# Mutations in an antibody Fv directed at a tetratricopeptide repeat protein

The target was a tetratricopeptide repeat protein from *Brachyspira murdochii*, or possibly one domain of it.

Target sequence: NKDLKIDPNHIKSYNNRGMIKYDMVFFEDAIKDYDRAIELDNNYFEAYFNRANAEYSLKMYKEALKDYKKALELDTTNNTVIENIKNIEDELDLK

Starting Fv, with heavy (H:) and light (L:) chains each numbered sequentially: VH: QVQLQQPGAELVKPGASVKLSCKASGYTFTDSLMHWVKQRPGRGLEWIGRIIVINGDTAYNEKFKSKATLQVDKPSSTAYMQLSSLTSEDSAVYYCARFLYGPYGALDYWGQGTTLTVSS VL: QAVVTQESALTTSPGETVTLTCRSSTGAITTANGVNWVQEKPDHLFTGLIGGKNNRVPGVPARFSGSLIGDKAALTITGGQTEDEAIYFCALFYPRSWVFGGGTKLTVL

A model of the two together, with the target as the first chain:
């Protein structure tokens, strides 16, 4: 009997490690950890949100926008995500 | 030429709030973090917190989480720190310091500080 | 909270080499601590000297260098000058915070 469930603590560990690297201003390295968390659970709100924050800090606007929009799909009422989407769209002048 | 301009002095009454400014020039404001540091004579330097300018994300020293609020205004290239519920313990010189992104960044440029005096 | 410790005062002479140290209460200092060295001169004039991985801030004289020695971080001034008389702070990154050392007053006689 194979158990196909992914260990939630393993996913959380990658996200938490990324958050430490983000606080150290190692944004590229943080993104790699968030990538691993998302590979293990592609519906993990925190990892998309956190990856978007790191991408935004690197001025990777198109990547950040994509990740914030995915995060908004997972939590449709998050005001911080909504505000960040608007701010990036204004920066890109998407008209 | 990088400059961080702070007012020289602020005089406030206990219980009030104050908003200290730090106007940046000579570089791209959104490429940086802004740190805030408290200095009292004989007490050295205390890190208050930092804000990532581009996205507004903050981190605080636990000691200051209920005291300080960091903000930026990107159009004016100005960072702000609001200090609330002032007491005499808040009398100090407050500095802003730039942390420029990079593989291993540095607190390279500092403002000259605002001397805050909390007195009735 | 971590405590960061520095010599309170050191004296040197022009042309001499002096080393200032910085110690963490939590253990050996590594590159993960993002060691920063900052100089304070009179009238609250602060300037950064050394950033993470001991990178010298552009424009800082080559006589200033940072290193990790044993469990400590070190700032070495090779061939010190009279204008190097100042207070020197180290700052260490810990997850979610920065902690400054008490500062070393360097006198150049």
């Amino acid at each position: 009997n194979k158990d196909l469930k992914i260990d939630p603590n393993h996913i959380k560990s990658y996200n938490n490690r990324g958050m430490i690297k983000y606080d150290m201003v190692f944004f590229e390295d943080a993104i790699k950890d968030y990538d691993r968390a998302i590979e293990l659970d592609n519906n993990y709100f925190e990892a998309y949100f956190n990856r978007a924050n790191a991408e935004y800090s690197l001025k990777m606007y198109k990547e950040a926008l994509k990740d914030y929009k995915k995060a908004l799909e997972l939590d449709t009422t998050n005001n911080t995500v909504i505000e960040n989407i608007k701010n990036i769209e204004d920066e890109l002048d998407l008209k | 030429q990088v400059q961080l301009q702070q007012p020289g002095a602020e005089l406030v009454k206990p219980g009030a709030s104050v908003k200290l400014s730090c106007k940046a020039s000579g570089y791209t404001f959104t490429d940086s973090l802004m740190h805030w540091v408290k200095q009292r004579p004989g007490r050295g330097l205390e890190w208050i917190g930092r804000i990532i300018v581009i996205n507004g994300d903050t981190a605080y020293n636990e000691k200051f989480k209920s005291k300080a609020t960091l903000q930026v205004d990107k159009p004016s290239s100005t960072a702000y720190m609001q200090l609330s519920s002032l007491t005499s313990e808040d009398s100090a010189v407050y500095y802003c310091a730039r942390f420029l992104y990079g593989p291993y960044g540095a607190l390279d440029y500092w403002g000259q500080g605002t001397t805050l005096t909390v007195s009735s | 909270q971590a405590v960061v410790t520095q010599e309170s005062a050191l004296t040197t002479s022009p042309g001499e080499t002096v080393t200032l140290t910085c110690r963490s209460s939590t253990g050996a200092i590594t590159t993960a601590n993002g060691v920063n060295w900052v100089q304070e001169k009179p009238d609250h004039l602060f300037t950064g000297l050394i950033g993470g991985k001991n990178n010298r801030v552009p424009g800082v004289p080559a006589r200033f260098s940072g290193s990790l020695i044993g469990d400590k971080a070190a700032l070495t001034i090779t061939g010190g000058q009279t204008e190097d008389e100042a207070i020197y702070f180290c700052a260490l990154f810990y997850p979610r915070s920065w902690v400054f050392g008490g500062g070393t007053k360097l006198t150049v006689l």

All structures were computed rather than measured, so every effect on binding is a prediction.

## L:Phe93Tyr

The first design added a hydroxyl to L:Phe93, a CDR-L3 residue that lay against target Asp23 and Met24. Predicted binding improved, and the mutation was carried forward.

Tyrosine kept those contacts, reached target Ile20 and hydrogen-bonded to Asp23. Pairing a hydroxyl with the carboxylate while retaining the ring probably helped, although contacts also shifted elsewhere: H:Asn55 gained a backbone hydrogen bond to target Asn84, for example, and H:Thr30 lost its bond to target Lys59.

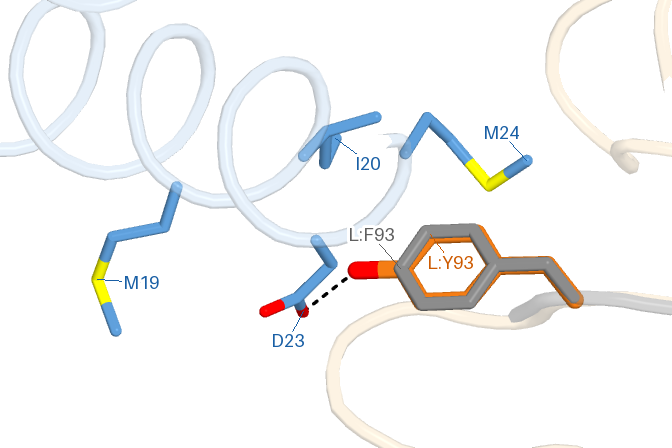
L:Phe93Tyr, with the old binder laid onto the new pose, shows the old side chain in gray, the new in orange and target Met19, Ile20, Asp23 and Met24 in blue. In every panel, a dashed line is a polar contact in that particular model; some don't hold up in repeat predictions, and the text doesn't count them.

## H:Leu33His

In CDR-H1, H:Leu33 rested on target Val25 and was replaced by histidine. The mutation sharply lowered predicted affinity and was discarded.

No reliable binding arrangement emerged, so the new contacts could not be assessed. A polar, rigid imidazole may have been a poor substitute for leucine against a hydrophobic valine.

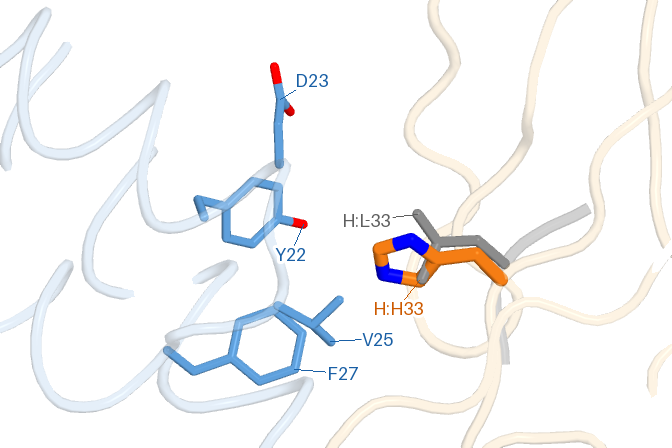
H:Leu33His is shown with target Tyr22, Asp23, Val25 and Phe27.

## H:Tyr101Phe

This mutation removed the hydroxyl from H:Tyr101, whose side chain in CDR-H3 met target Val25 and Phe27. The design was a stronger predicted binder than the best design so far and replaced it.

Phenylalanine retained both neighbors and also touched target Ser57. The hydroxyl had shown no hydrogen bond to the target, and the shorter side chain may have fitted more comfortably.

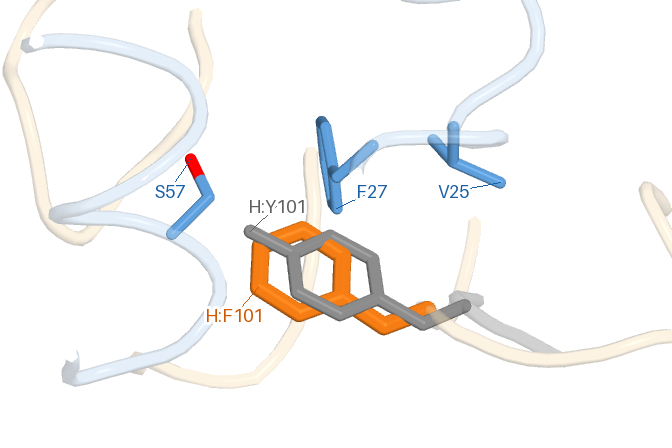
H:Tyr101Phe is shown beside target Val25, Phe27 and Ser57.

## L:Tyr93Thr

Threonine was substituted for L:Tyr93, which hydrogen-bonded to target Asp23 and lay against it and Met24. Modelled binding was severely impaired, and tyrosine stayed.

The complex could not be modelled with confidence. Threonine also carries a hydroxyl, but it was presumably too short to reach the carboxylate or fill the space left by the ring.

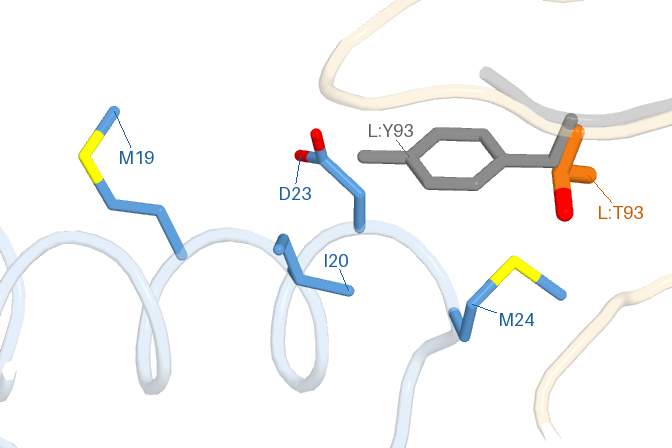
L:Tyr93Thr is laid onto the earlier design's pose, near target Met19, Ile20, Asp23 and Met24.

## H:Arg50Lys

H:Arg50 in CDR-H2, which formed a salt bridge with target Asp23, was exchanged for lysine. Predicted affinity fell steeply, and arginine was retained.

Lysine still formed the salt bridge and lay against Asp23, while L:Pro95 lost contact with target Ile20. These small differences did not readily explain so large a loss. The broad, planar guanidinium group may have provided a geometry that a simple amine could not.

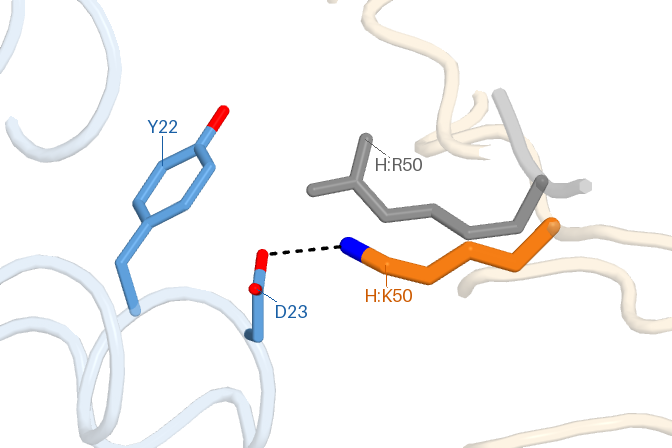
H:Arg50Lys is shown with target Tyr22 and Asp23.

## H:Ile52Asn

Also in CDR-H2, H:Ile52 leaned on target Tyr22 and was changed to asparagine. This design was predicted to bind more strongly than the best design so far, and it became the new parent.

Asparagine hydrogen-bonded to target Tyr22 and Ser57, although L:Arg96 no longer nestled against target Asp23. A compact amide probably suited these hydroxyl-bearing residues better than a hydrocarbon of similar size.

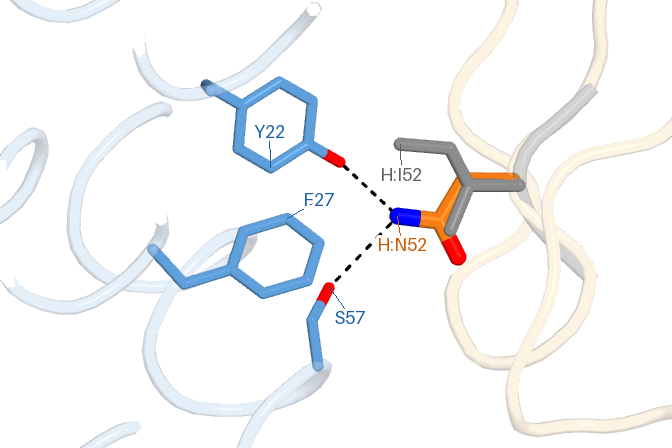
H:Ile52Asn is shown among target Tyr22, Phe27 and Ser57.

## L:Trp98Asp

Aspartate took the place of L:Trp98, a CDR-L3 residue in contact with target Met24. Binding was predicted to be greatly impaired, and the mutation was rejected.

The model gave no dependable placement of the Fv. Losing the broad indole surface beside the methionine was a likely cause, though the added charge could also have contributed.

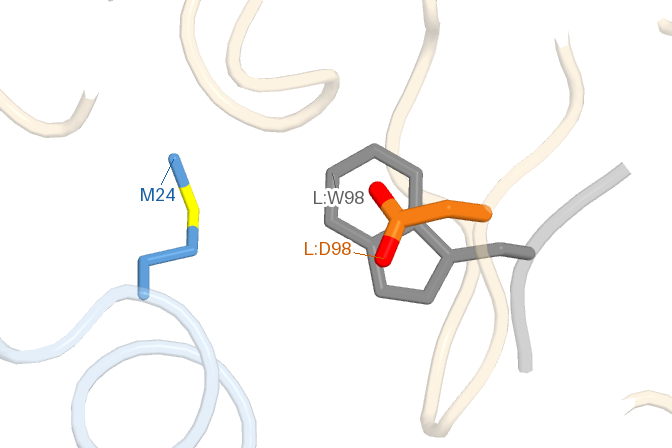
L:Trp98Asp is shown next to target Met24.

## H:Asn55Ala

H:Asn55 in CDR-H2 was trimmed to alanine. It had hydrogen-bonded to target Tyr22, Ser57 and the backbone of Asn53, lain against Asn53 and Tyr56, and bonded to Asn84 through its own backbone. The mutation raised predicted affinity and was kept.

Alanine preserved only the packing against Asn53 and the backbone bond to Asn84, so the contacts alone did not explain the gain. With H:Asn52 now engaging Tyr22 and Ser57, a second amide may have been redundant and costly to desolvate.

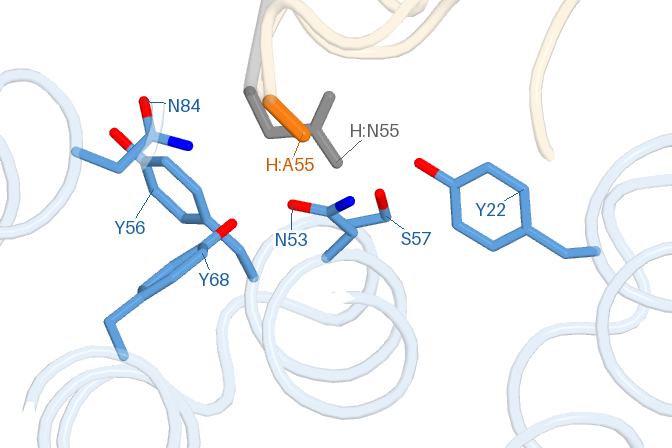
H:Asn55Ala is shown with target Tyr22, Asn53, Tyr56, Ser57, Tyr68 and Asn84.

## L:Tyr93Thr with H:Asn52 and H:Ala55 present

Threonine was tried again at L:Tyr93, which now touched target Ile20, Asp23 and Met24 and still hydrogen-bonded to Asp23. The design was a far weaker predicted binder than the best design so far and was set aside.

Once more, no trustworthy complex was obtained. The changes in CDR-H2 apparently could not compensate for the missing ring.

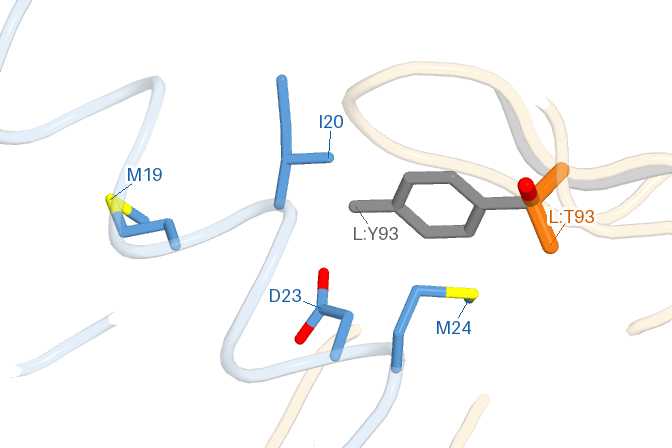
L:Tyr93Thr is overlaid on the earlier design's pose, with target Met19, Ile20, Asp23 and Met24.

## L:Gly34Ile

In CDR-L1, L:Gly34 only grazed target Met24 and was enlarged to isoleucine. Predicted binding was essentially preserved, and the mutation was not adopted.

Isoleucine made fuller contact with Met24, and H:Phe99 also reached that residue. There was evidently room for a side chain, but Met24 may already have been adequately covered by L:Tyr93 and L:Trp98.

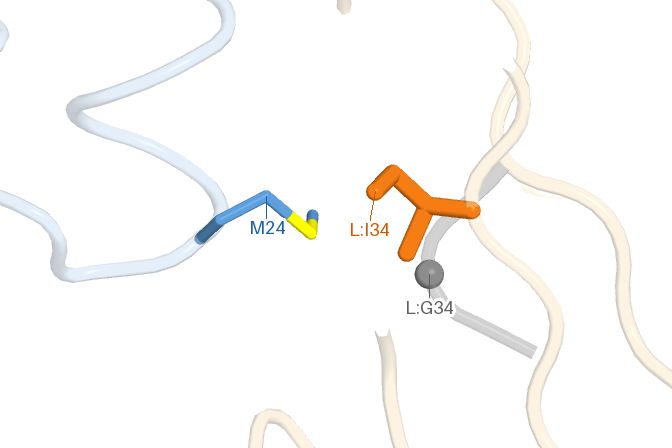
L:Gly34Ile is shown beside target Met24.

## L:Trp98Ala

L:Trp98, still against target Met24, was next reduced to alanine. This lowered predicted affinity drastically, so tryptophan remained.

Alanine made no consistent contact with the target, and the Fv shifted. H:Asp31 lost its salt bridge to target Lys59, while L:Tyr93 lost its contact with target Ile20 and its hydrogen bond to Asp23. Because neutral alanine fared badly, as aspartate had, the indole's bulk probably helped to seat the whole interface.

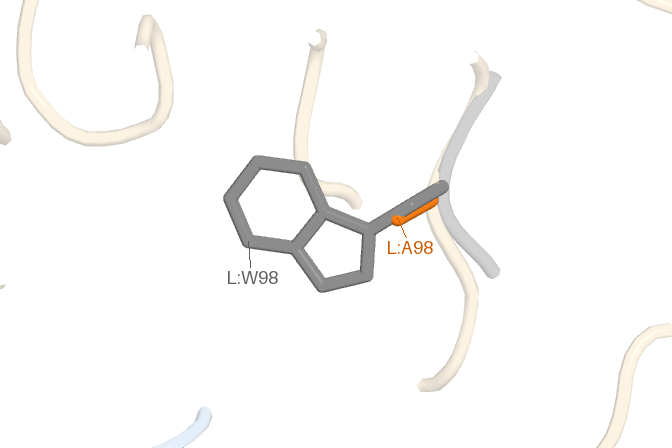
L:Trp98Ala is shown with the old binder laid onto the new pose and no target residue close enough to be drawn.

## H:Phe101His

Histidine was introduced at H:Phe101, which touched target Val25, Phe27 and Ser57. In the prediction, the design was comparable to the best design so far, which kept its phenylalanine.

Histidine retained Phe27 and Ser57 but lost Val25. Since it matched phenylalanine, which had surpassed tyrosine, a compact aromatic ring seemed to matter more here than strict hydrophobicity.

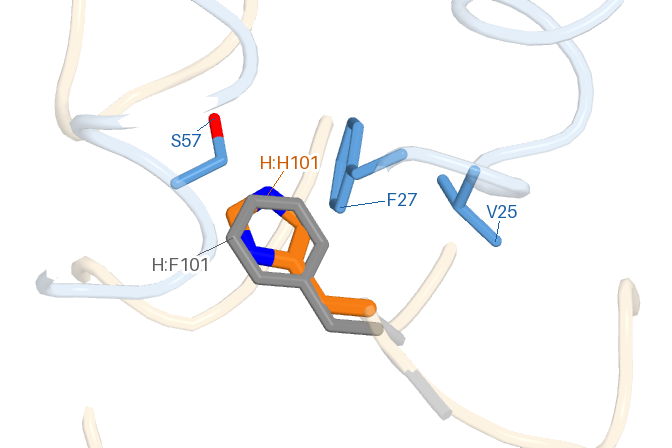
H:Phe101His is shown with target Val25, Phe27 and Ser57.

## L:Tyr93Trp

Tryptophan replaced L:Tyr93, the hydrogen-bond partner of target Asp23 and a neighbor of Ile20 and Met24. Computed binding was heavily impaired, and the mutation was dropped.

The indole touched only Asp23, without a hydrogen bond. L:Arg96 lost its contact with target Met19 and its salt bridge to Asp23, and L:Trp98 parted from Met24. The site appeared to suit a single six-membered ring, with threonine too small and tryptophan large enough to disturb its neighbors.

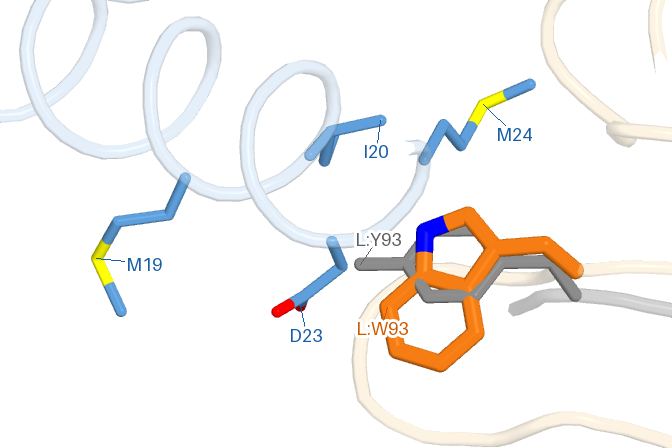
L:Tyr93Trp is shown near target Met19, Ile20, Asp23 and Met24.

## H:Asn52Tyr

H:Asn52, hydrogen-bonded to target Tyr22 and Ser57, was mutated to tyrosine. Predicted affinity dropped markedly, and asparagine was kept.

Tyrosine lay against target Tyr22 and Phe27 and bonded to the Tyr22 backbone, but the link to Ser57 disappeared. H:Ile54 gained contact with target Lys59, whereas H:Leu33 lost target Val25. The ring probably crowded a space that had accommodated the smaller isoleucine and asparagine.

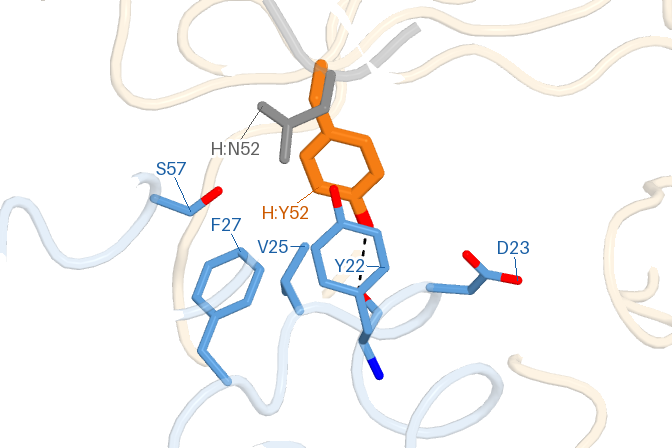
H:Asn52Tyr is shown among target Tyr22, Asp23, Val25, Phe27 and Ser57.

## H:Ile54Tyr

In CDR-H2, H:Ile54 sat against target Tyr56 and Ser57 and was exchanged for tyrosine. The result was a much weaker predicted binder than the best design so far and was not carried forward.

Tyrosine kept those contacts, reached target Lys59 and hydrogen-bonded to target Tyr61, while H:Phe99 gained target Met24. The contacts therefore did not account for the loss. Accommodating the larger ring may have strained the loop.

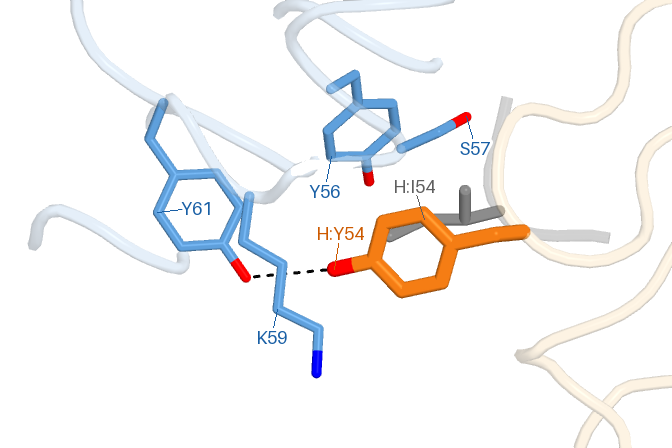
H:Ile54Tyr is shown with target Tyr56, Ser57, Lys59 and Tyr61.

## H:Ala55Val

Valine was placed at H:Ala55, which touched target Asn53 and bonded through its backbone to target Asn84. Predicted binding was about the same, and alanine stayed.

Valine kept both interactions and added target Tyr56, while H:Ile54 traded target Ser57 for Lys59. Either small nonpolar residue seemed adequate, perhaps because the backbone bond did not depend on the side chain.

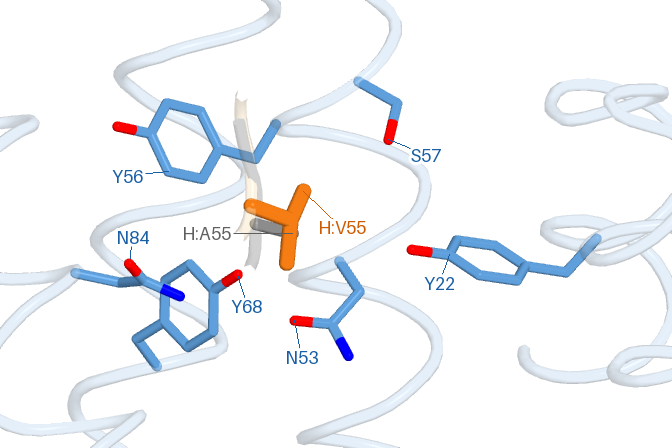
H:Ala55Val is shown with target Tyr22, Asn53, Tyr56, Ser57, Tyr68 and Asn84.

## The resulting design and the target's preferences

The best design overall combined L:Phe93Tyr, H:Tyr101Phe, H:Ile52Asn and H:Asn55Ala. Its interface was modelled with confidence, and it was predicted to bind far better than the starting Fv.

Final sequence: VH: QVQLQQPGAELVKPGASVKLSCKASGYTFTDSLMHWVKQRPGRGLEWIGRINVIAGDTAYNEKFKSKATLQVDKPSSTAYMQLSSLTSEDSAVYYCARFLFGPYGALDYWGQGTTLTVSS VL: QAVVTQESALTTSPGETVTLTCRSSTGAITTANGVNWVQEKPDHLFTGLIGGKNNRVPGVPARFSGSLIGDKAALTITGGQTEDEAIYFCALYYPRSWVFGGGTKLTVL

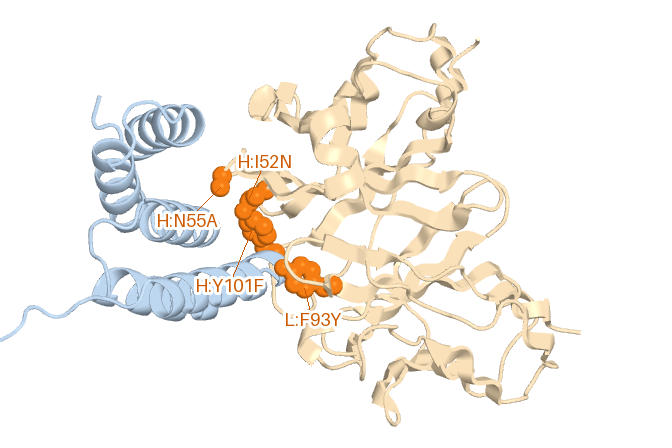
The whole final complex is shown with the target in pale blue, the binder in pale orange and the side chains that differ from the start as orange spheres.

The predictions favored a close fit around target Asp23 and Met24. Asp23 was best served by L:Tyr93 and H:Arg50, and Met24 by the large indole of L:Trp98. At target Val25 and Phe27, they favored aliphatic H:Leu33 and a compact ring, phenylalanine or histidine, at H:101.

Around target Tyr22, Asn53, Tyr56 and Ser57, they favored a small hydrogen-bonding amide at H:52, isoleucine over tyrosine at H:54, and alanine or valine at H:55 once H:Asn52 was present. The final model also paired H:Asp31 with target Lys59, H:Asp57 with target Tyr22 and L:Arg96 with target Asp23, although these binder residues were never mutated.

The models argued against shrinking L:Tyr93 or L:Trp98, placing bulkier rings at L:93, H:52 or H:54, introducing histidine at H:33, and treating lysine as equivalent to H:Arg50. Extra contacts alone did not secure a predicted gain; side chains matched to each site in size and polarity fared best.